# Shaping a minibinder against a DinB superfamily protein

The target was a DinB superfamily protein from Planctomycetota, possibly a single domain of a longer chain. Its binding site lay mainly along two helical stretches, where hydrophobic side chains mixed with glycines and polar groups, with loops contributing nearby.

Target sequence: MSESVIPSAESLVAMRDGVIGQMQFARNYTLDLLANVPDSLWIAIPPGGSSHFAWQVGHLAVAQYGLMLFRQRGRSEGDLELMPGWLRKKFGKGTKPSSDPAENPSREELLACLERIHLEAMAVLPTLSAEHLAEPTEMPYAAFPIKLGALLFCPLHESIHAGQIGMLRRLHGLDPIR

Starting binder, 72 residues: MRELSPAEQMAKIKFDGMVQYIKENFDLKKLDENEKFVVREAFDIEMEMLKEHFGDEVKSIEKEMEAYLKKL

The two are predicted to dock like this:
Amino acid sequence: MSESVIPSAESLVAMRDGVIGQMQFARNYTLDLLANVPDSLWIAIPPGGSSHFAWQVGHLAVAQYGLMLFRQRGRSEGDLELMPGWLRKKFGKGTKPSSDPAENPSREELLACLERIHLEAMAVLPTLSAEHLAEPTEMPYAAFPIKLGALLFCPLHESIHAGQIGMLRRLHGLDPIR
Amino acid sequence: MRELSPAEQMAKIKFDGMVQYIKENFDLKKLDENEKFVVREAFDIEMEMLKEHFGDEVKSIEKEMEAYLKKL
């Protein structure tokens, strides 16, 4: 789709609804990859690797908040509970994973944060009008330069990180889930 | 070129986005085996998602993705 062509209102809504399904698929796949990861490996950086499972989860939470909530509606009341400051500080773009237990939230806290952001995003997306979806947004970190493009980028970004989680599993000697 | 369906347009946007992301974040001339695994897994996930949602309607885009992977 050309950056100079904005889809019809019907297409914008259809693509929005498609993103909801794609995001749910990608998130379910991510959670399947994490389900049998032993707690002992949660913050372990494997030989040959540069990341760990906790960082991947925190990073996905930060990304979904940014792409599906903040870039759509700005800062909203309650967002500090949804997206606490430590989440971006420890897991935002450009951060490095730490294997120090004191530097990481618990696995349970981190997965709960991921879920809260996801549930809020899935509740918000159906409320976004075609007029909203067509509003300009900045590049990069969007599939194209309107609000819908930031939404489309989120499941794409999750798929990349799911590949990285799969590699973490391989480097730790865990069996593939497929 | 024929006009793409809405499903094909979405699949093409996702394919182009994946390619752009990979070019910006990987040195394609020097992909190591771990990086190749990550890229292949990401494309396999996207192709699985597309098949689940659109079935054979997006087959041509899936073939483009497979062709791209073979060049890596």

All structures and outcomes described here came from computed predictions, and none was measured.

Binder helix 1 initially lay against target M15, Q22, F144, L156 and I160. Helix 2 ran from target M167 and R170, past S159 and I160, to Y29, F25 and Q22. Each round altered the running best and was compared with it.

## Helix 2 and its neighbors on helix 1

Round 1 tried H53N: should it be adopted, the prediction ran, the target would be held far more tightly. Histidine had rested against target G21 and Q22, whereas asparagine kept only Q22. Binder M10 now reached target V19 and Q22, and binder I13 reached A143, although binder E46 lost its packing against S159. The smaller residue may have let helix 1 settle more closely. This variant became the running best.

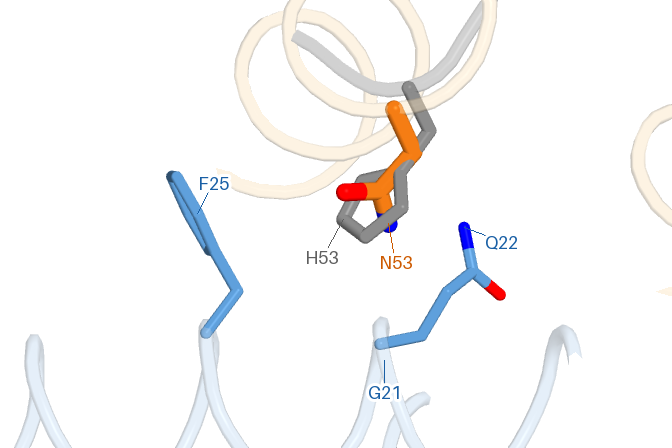
H53N beside target G21, Q22 and F25, with the old side chain gray, the new one orange and target residues blue. The close-ups each come from a single predicted structure, whose polar contacts are dashed; the description keeps to bonds found in a majority of the models.

The bottom line on round 2, E24Y with A42V, was much poorer predicted binding. Binder E24 had only grazed target P140, and tyrosine found no lasting partner. Valine still met target I160, but binder M18 lost L156 and binder Y21 lost F153 and H157. The branched valine may have wedged the surfaces apart, though its effect was not isolated. Neither change was kept.

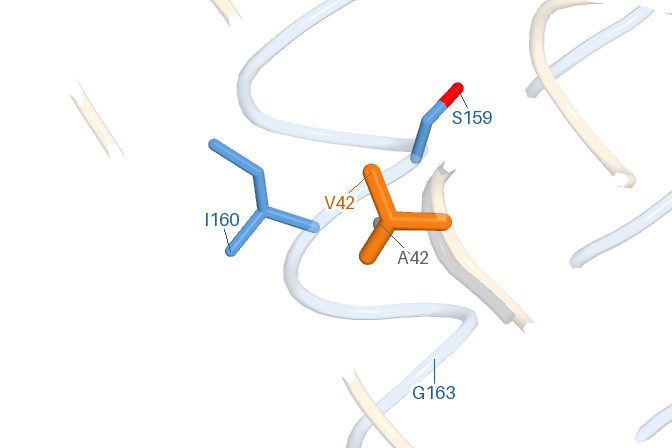
A42V beside target S159, I160 and G163.

With V39I and E48M, in round 3, the binder was predicted to grip the target better. Position 39 made no stable contact before or after. Methionine gave up the glutamate's salt bridge to target R178 but lay against F25, Y29 and R178, while binder D44 regained its own bridge to that arginine. A flexible nonpolar chain plausibly suited the aromatic patch, although V39I may also have contributed. Both changes were carried forward.

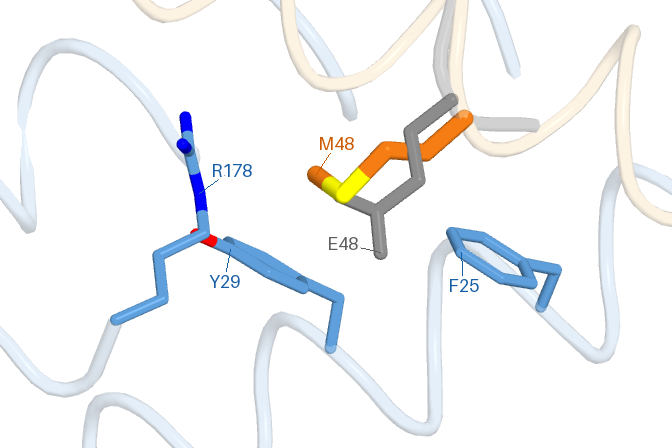
E48M beside target F25, Y29 and R178.

## The surface from target I160 to Q22

What Y21R and A42G did in round 4 was sharply reduce predicted binding. Binder Y21 had covered target F153, H157 and I160, and binder A42 had also touched I160. The variant could not be placed reliably, so its contacts were unknown. Losing an aromatic cover or loosening a helix with glycine could each have been costly. The running best stood.

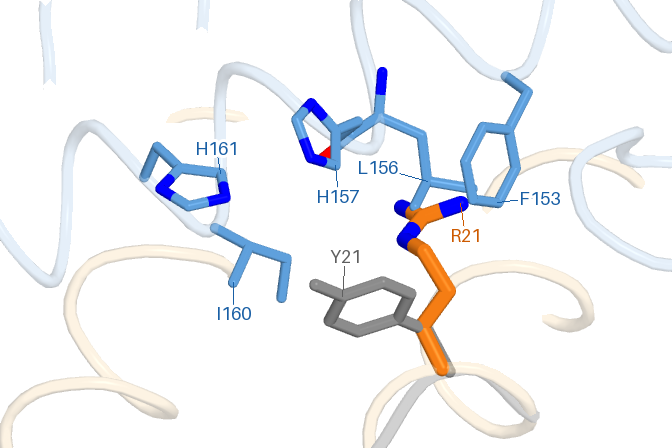
Y21R, laid onto the earlier design's pose, beside target F153, L156, H157, I160 and H161.

In round 5, M18E with E52L was roughly neutral for predicted binding. Binder E18 kept target L156, lost I160 and formed a hydrogen bond to S159, while binder E46 lost its bond to that serine. Leucine 52 touched target F25 as glutamate had. These and other exchanges apparently balanced, and neither change was retained.

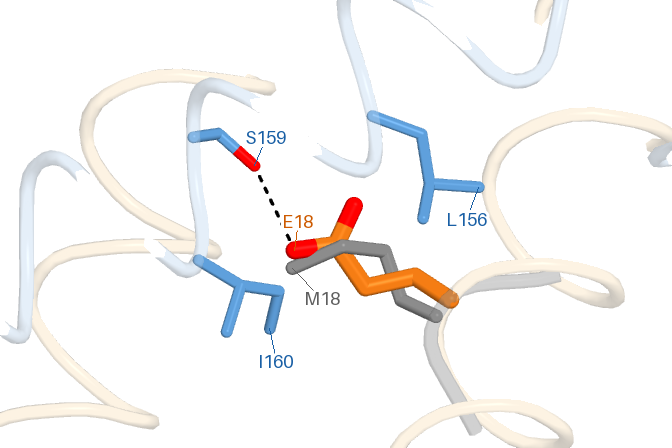
M18E beside target L156, S159 and I160.

Were M18A and N53T adopted in round 6, the target was expected to be held more weakly. Alanine only brushed target L156, where methionine had packed against both L156 and I160. Threonine lacked the hydrogen bond that binder N53 by then made to the backbone of target Q22. Either loss could explain the decline, and the pair was dropped.

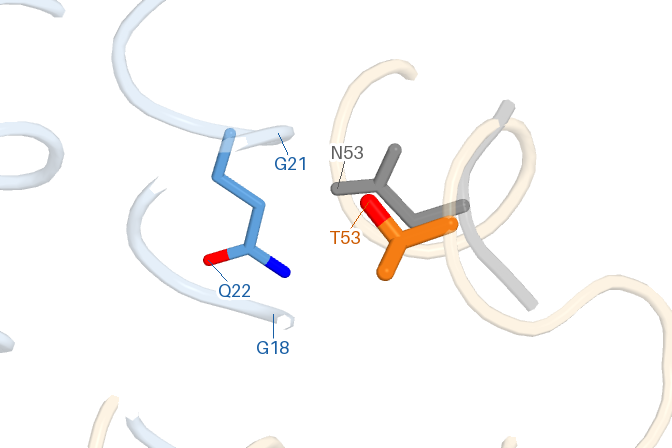
N53T beside target G18, G21 and Q22.

## The flanks and middle of the site

For K14Q with N34W, in round 7, the bottom line was improved predicted binding. Glutamine preserved the lysine's hydrogen bond to target Q22 and its contact with L152, adding a bond to the L152 backbone and packing against L156. Tryptophan spread across target M167, R170 and L171, where asparagine had met only M167. Both the polar fit and the broader nonpolar cover may have helped. The two changes entered the running best.

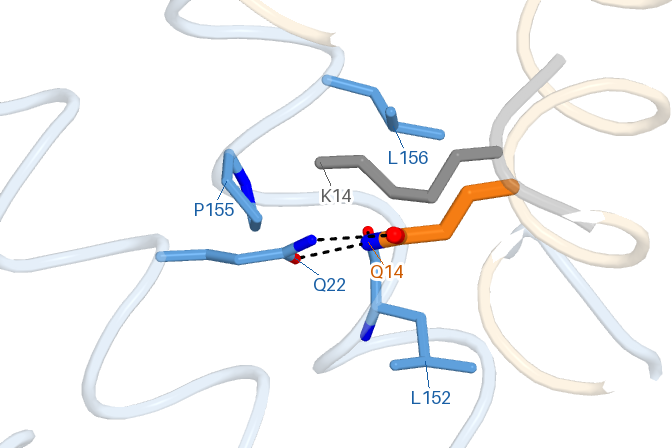
K14Q beside target Q22, L152, P155 and L156.

With E41V and I45V, in round 8, the modelled binder gripped the target far worse. Position 41 traded a salt bridge to target R178 for contact with G163. Valine 45 still touched target Y29 and S159, but helix 1 lost contacts with S11, A143 and L156. The missing charge or the shorter side chain may have disturbed the binder's seating. Both were discarded.

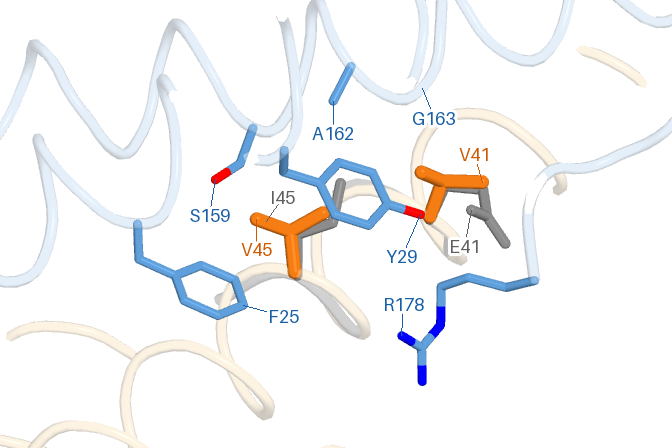
I45V and E41V beside target F25, Y29, S159, A162, G163 and R178.

## Along the target's N-terminal helix

The effect of P6Y, in round 9, was to cut predicted binding severely. Proline had touched target S11, whereas tyrosine lay against A14 and bonded to its backbone. Meanwhile binder Q9 lost target M15, and binder M10 lost V19 and Q22. The large ring seemingly made its contacts at its neighbors' expense, so proline stayed.

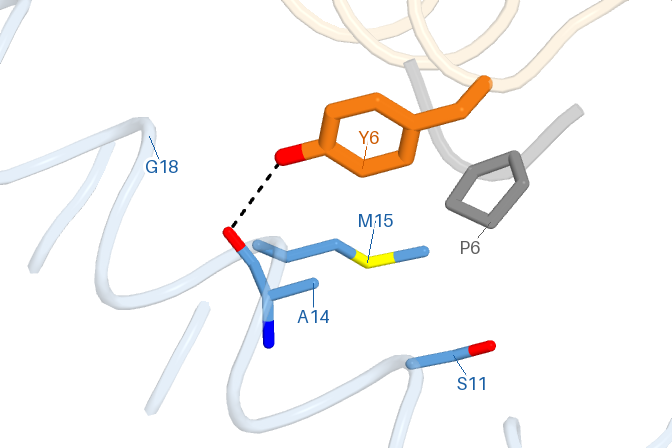
P6Y beside target S11, A14, M15 and G18.

In round 10, M10R with M49F was about neutral for computed binding. Arginine replaced broad packing on target M15, V19 and L152 with hydrogen bonds to Q22 and the G18 backbone. Phenylalanine kept target Q22 and F25, exchanging A26 and P155 for G21. The new contacts appeared to offset those lost, and the running best was unchanged.

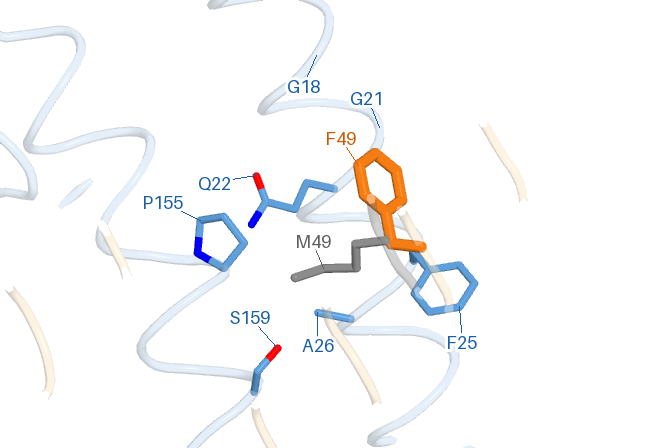
M49F beside target G18, G21, Q22, F25, A26, P155 and S159.

Were M49S and N53D adopted in round 11, the target was predicted to be held far more weakly. Of the methionine's partners, target Q22, F25, A26 and P155, serine retained only F25. Aspartate lost the bond that binder N53 now made to the backbone of target G18, consistent with its lack of a side-chain hydrogen bond donor. The two effects could not be separated, and neither change was kept.

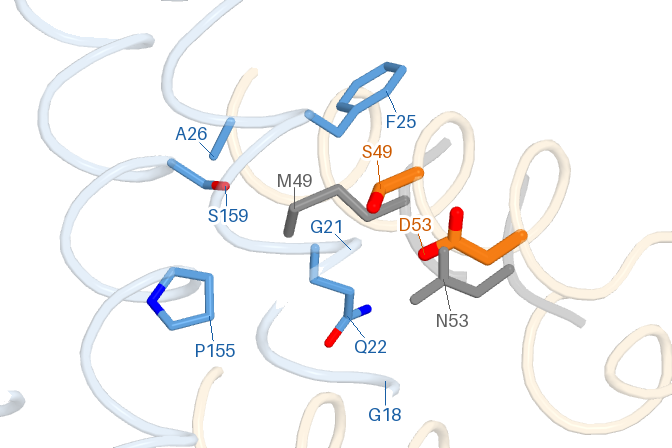
M49S and N53D beside target G18, G21, Q22, F25, A26, P155 and S159.

Round 12, I13V with E41D, came down to much poorer predicted binding. Valine kept target A143 and F144 but exchanged M15 for M1, and aspartate still paired with R178. Binder P6, Q14 and A42 also lost contacts. Shortening both side chains may have shifted the binder, but the contacts did not clearly explain so large a decline. The pair was set aside.

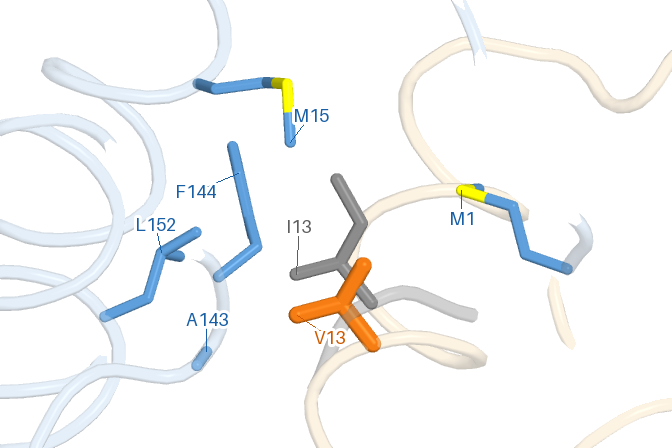
I13V beside target M1, M15, A143, F144 and L152.

## Helix 2 against target I160, Y29 and R178

With A42R, in round 13, the binder's predicted grip was far worse. Alanine had sat against target S159 and I160, and with arginine no dependable arrangement emerged. Probably a long, charged side chain could not fit where the helices approached so closely. Alanine was retained.

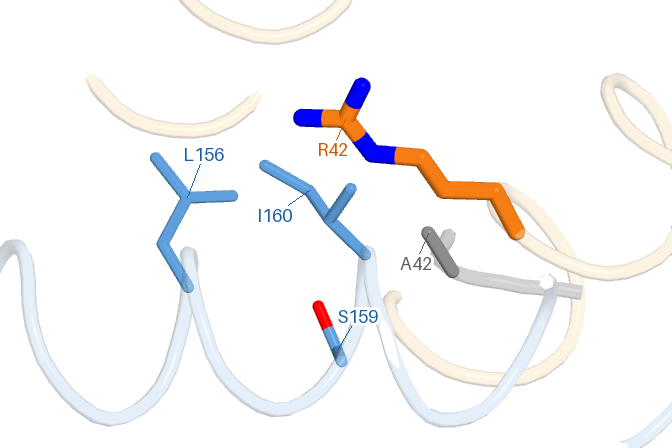
A42R beside target L156, S159 and I160.

What E41S and I45A did in round 14 was greatly reduce expected binding. The original residues had supplied a salt bridge to target R178 and packing against Y29 and S159. The variant's placement was uncertain, but such short side chains presumably could replace neither interaction. The running best remained.

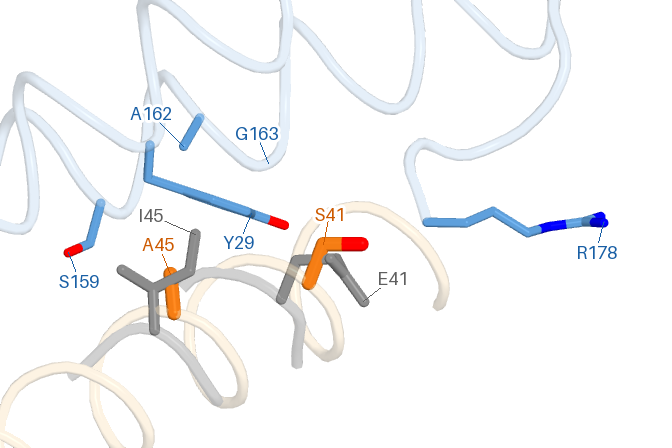
I45A and E41S beside target Y29, S159, A162, G163 and R178.

In round 15, I45W was strongly unfavorable for predicted binding. Tryptophan kept target Y29 and reached L33, A162 and R178, but left S159. Binder Q14 and E46 both lost target L156, suggesting that accommodating the ring disturbed packing elsewhere. Isoleucine stayed.

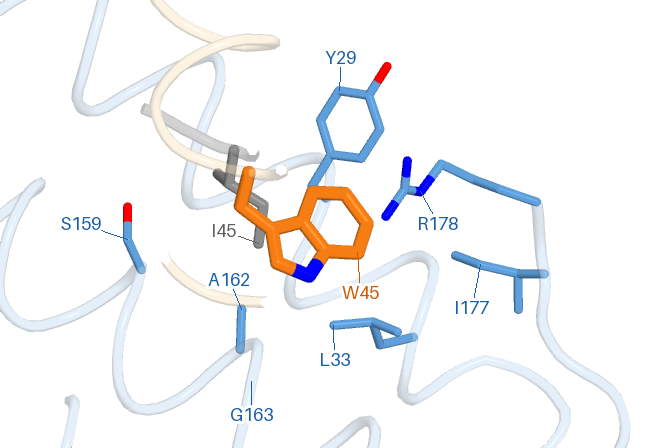
I45W beside target Y29, L33, S159, A162, G163, I177 and R178.

Were D44R and M49H adopted in round 16, the target was expected to be held about equally tightly. Arginine bonded to target Y29, while the salt bridges from binder positions 41 and 44 to R178 disappeared. Histidine met target G21, Q22 and F25, as phenylalanine had. New contacts, including a hydrogen bond from binder E46 to target Q22, may have compensated. Neither change was carried forward.

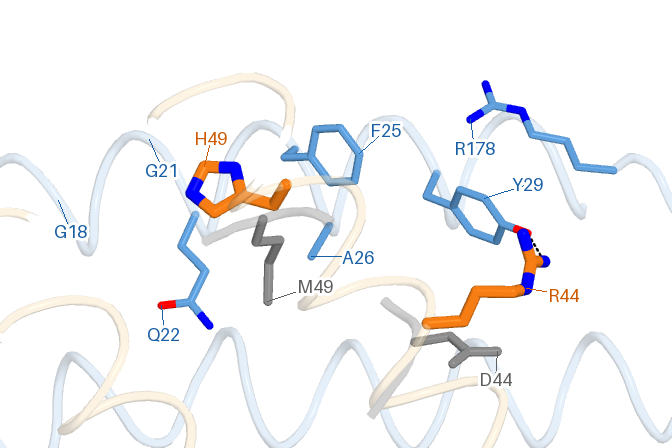
M49H and D44R beside target G18, G21, Q22, F25, A26, Y29 and R178.

## The whole interface

The best design overall was that of round 7, carrying K14Q, N34W, V39I, E48M and H53N. It was predicted to bind far better than the start, with a confidently modelled interface.

Final binder sequence: MRELSPAEQMAKIQFDGMVQYIKENFDLKKLDEWEKFVIREAFDIEMMMLKENFGDEVKSIEKEMEAYLKKL

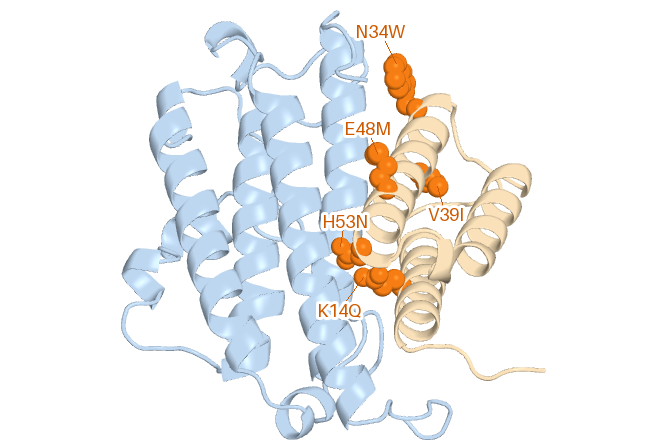
The final complex, with the target pale blue, the binder pale orange and side chains that differ from the start as orange spheres.

On helix 1, the predictions favored nonpolar cover from binder M10, I13, M18 and Y21 over target M15, F144, L156 and I160, with Q14 supplying hydrogen bonds. On helix 2, they favored a broad aromatic at 34 against target M167, alanine at 42 against I160, a medium hydrophobe at 45 against Y29, and methionine at 48 beside F25. Asparagine at 53 was the only gain traced to a single change. Glutamate was preferred at 41, although its bridge to target R178 was not indispensable.

In paired changes, binder position 49 tolerated other large side chains, and positions 10 and 18 tolerated charged ones that found hydrogen bonds. The predictions argued most directly against tyrosine at 6, arginine at 42 and tryptophan at 45. Less directly, they disfavored trimming side chains at 13, 18, 41, 45 and 49, or replacing Y21 or N53. They favored added contact where the existing packing of both helices was largely preserved.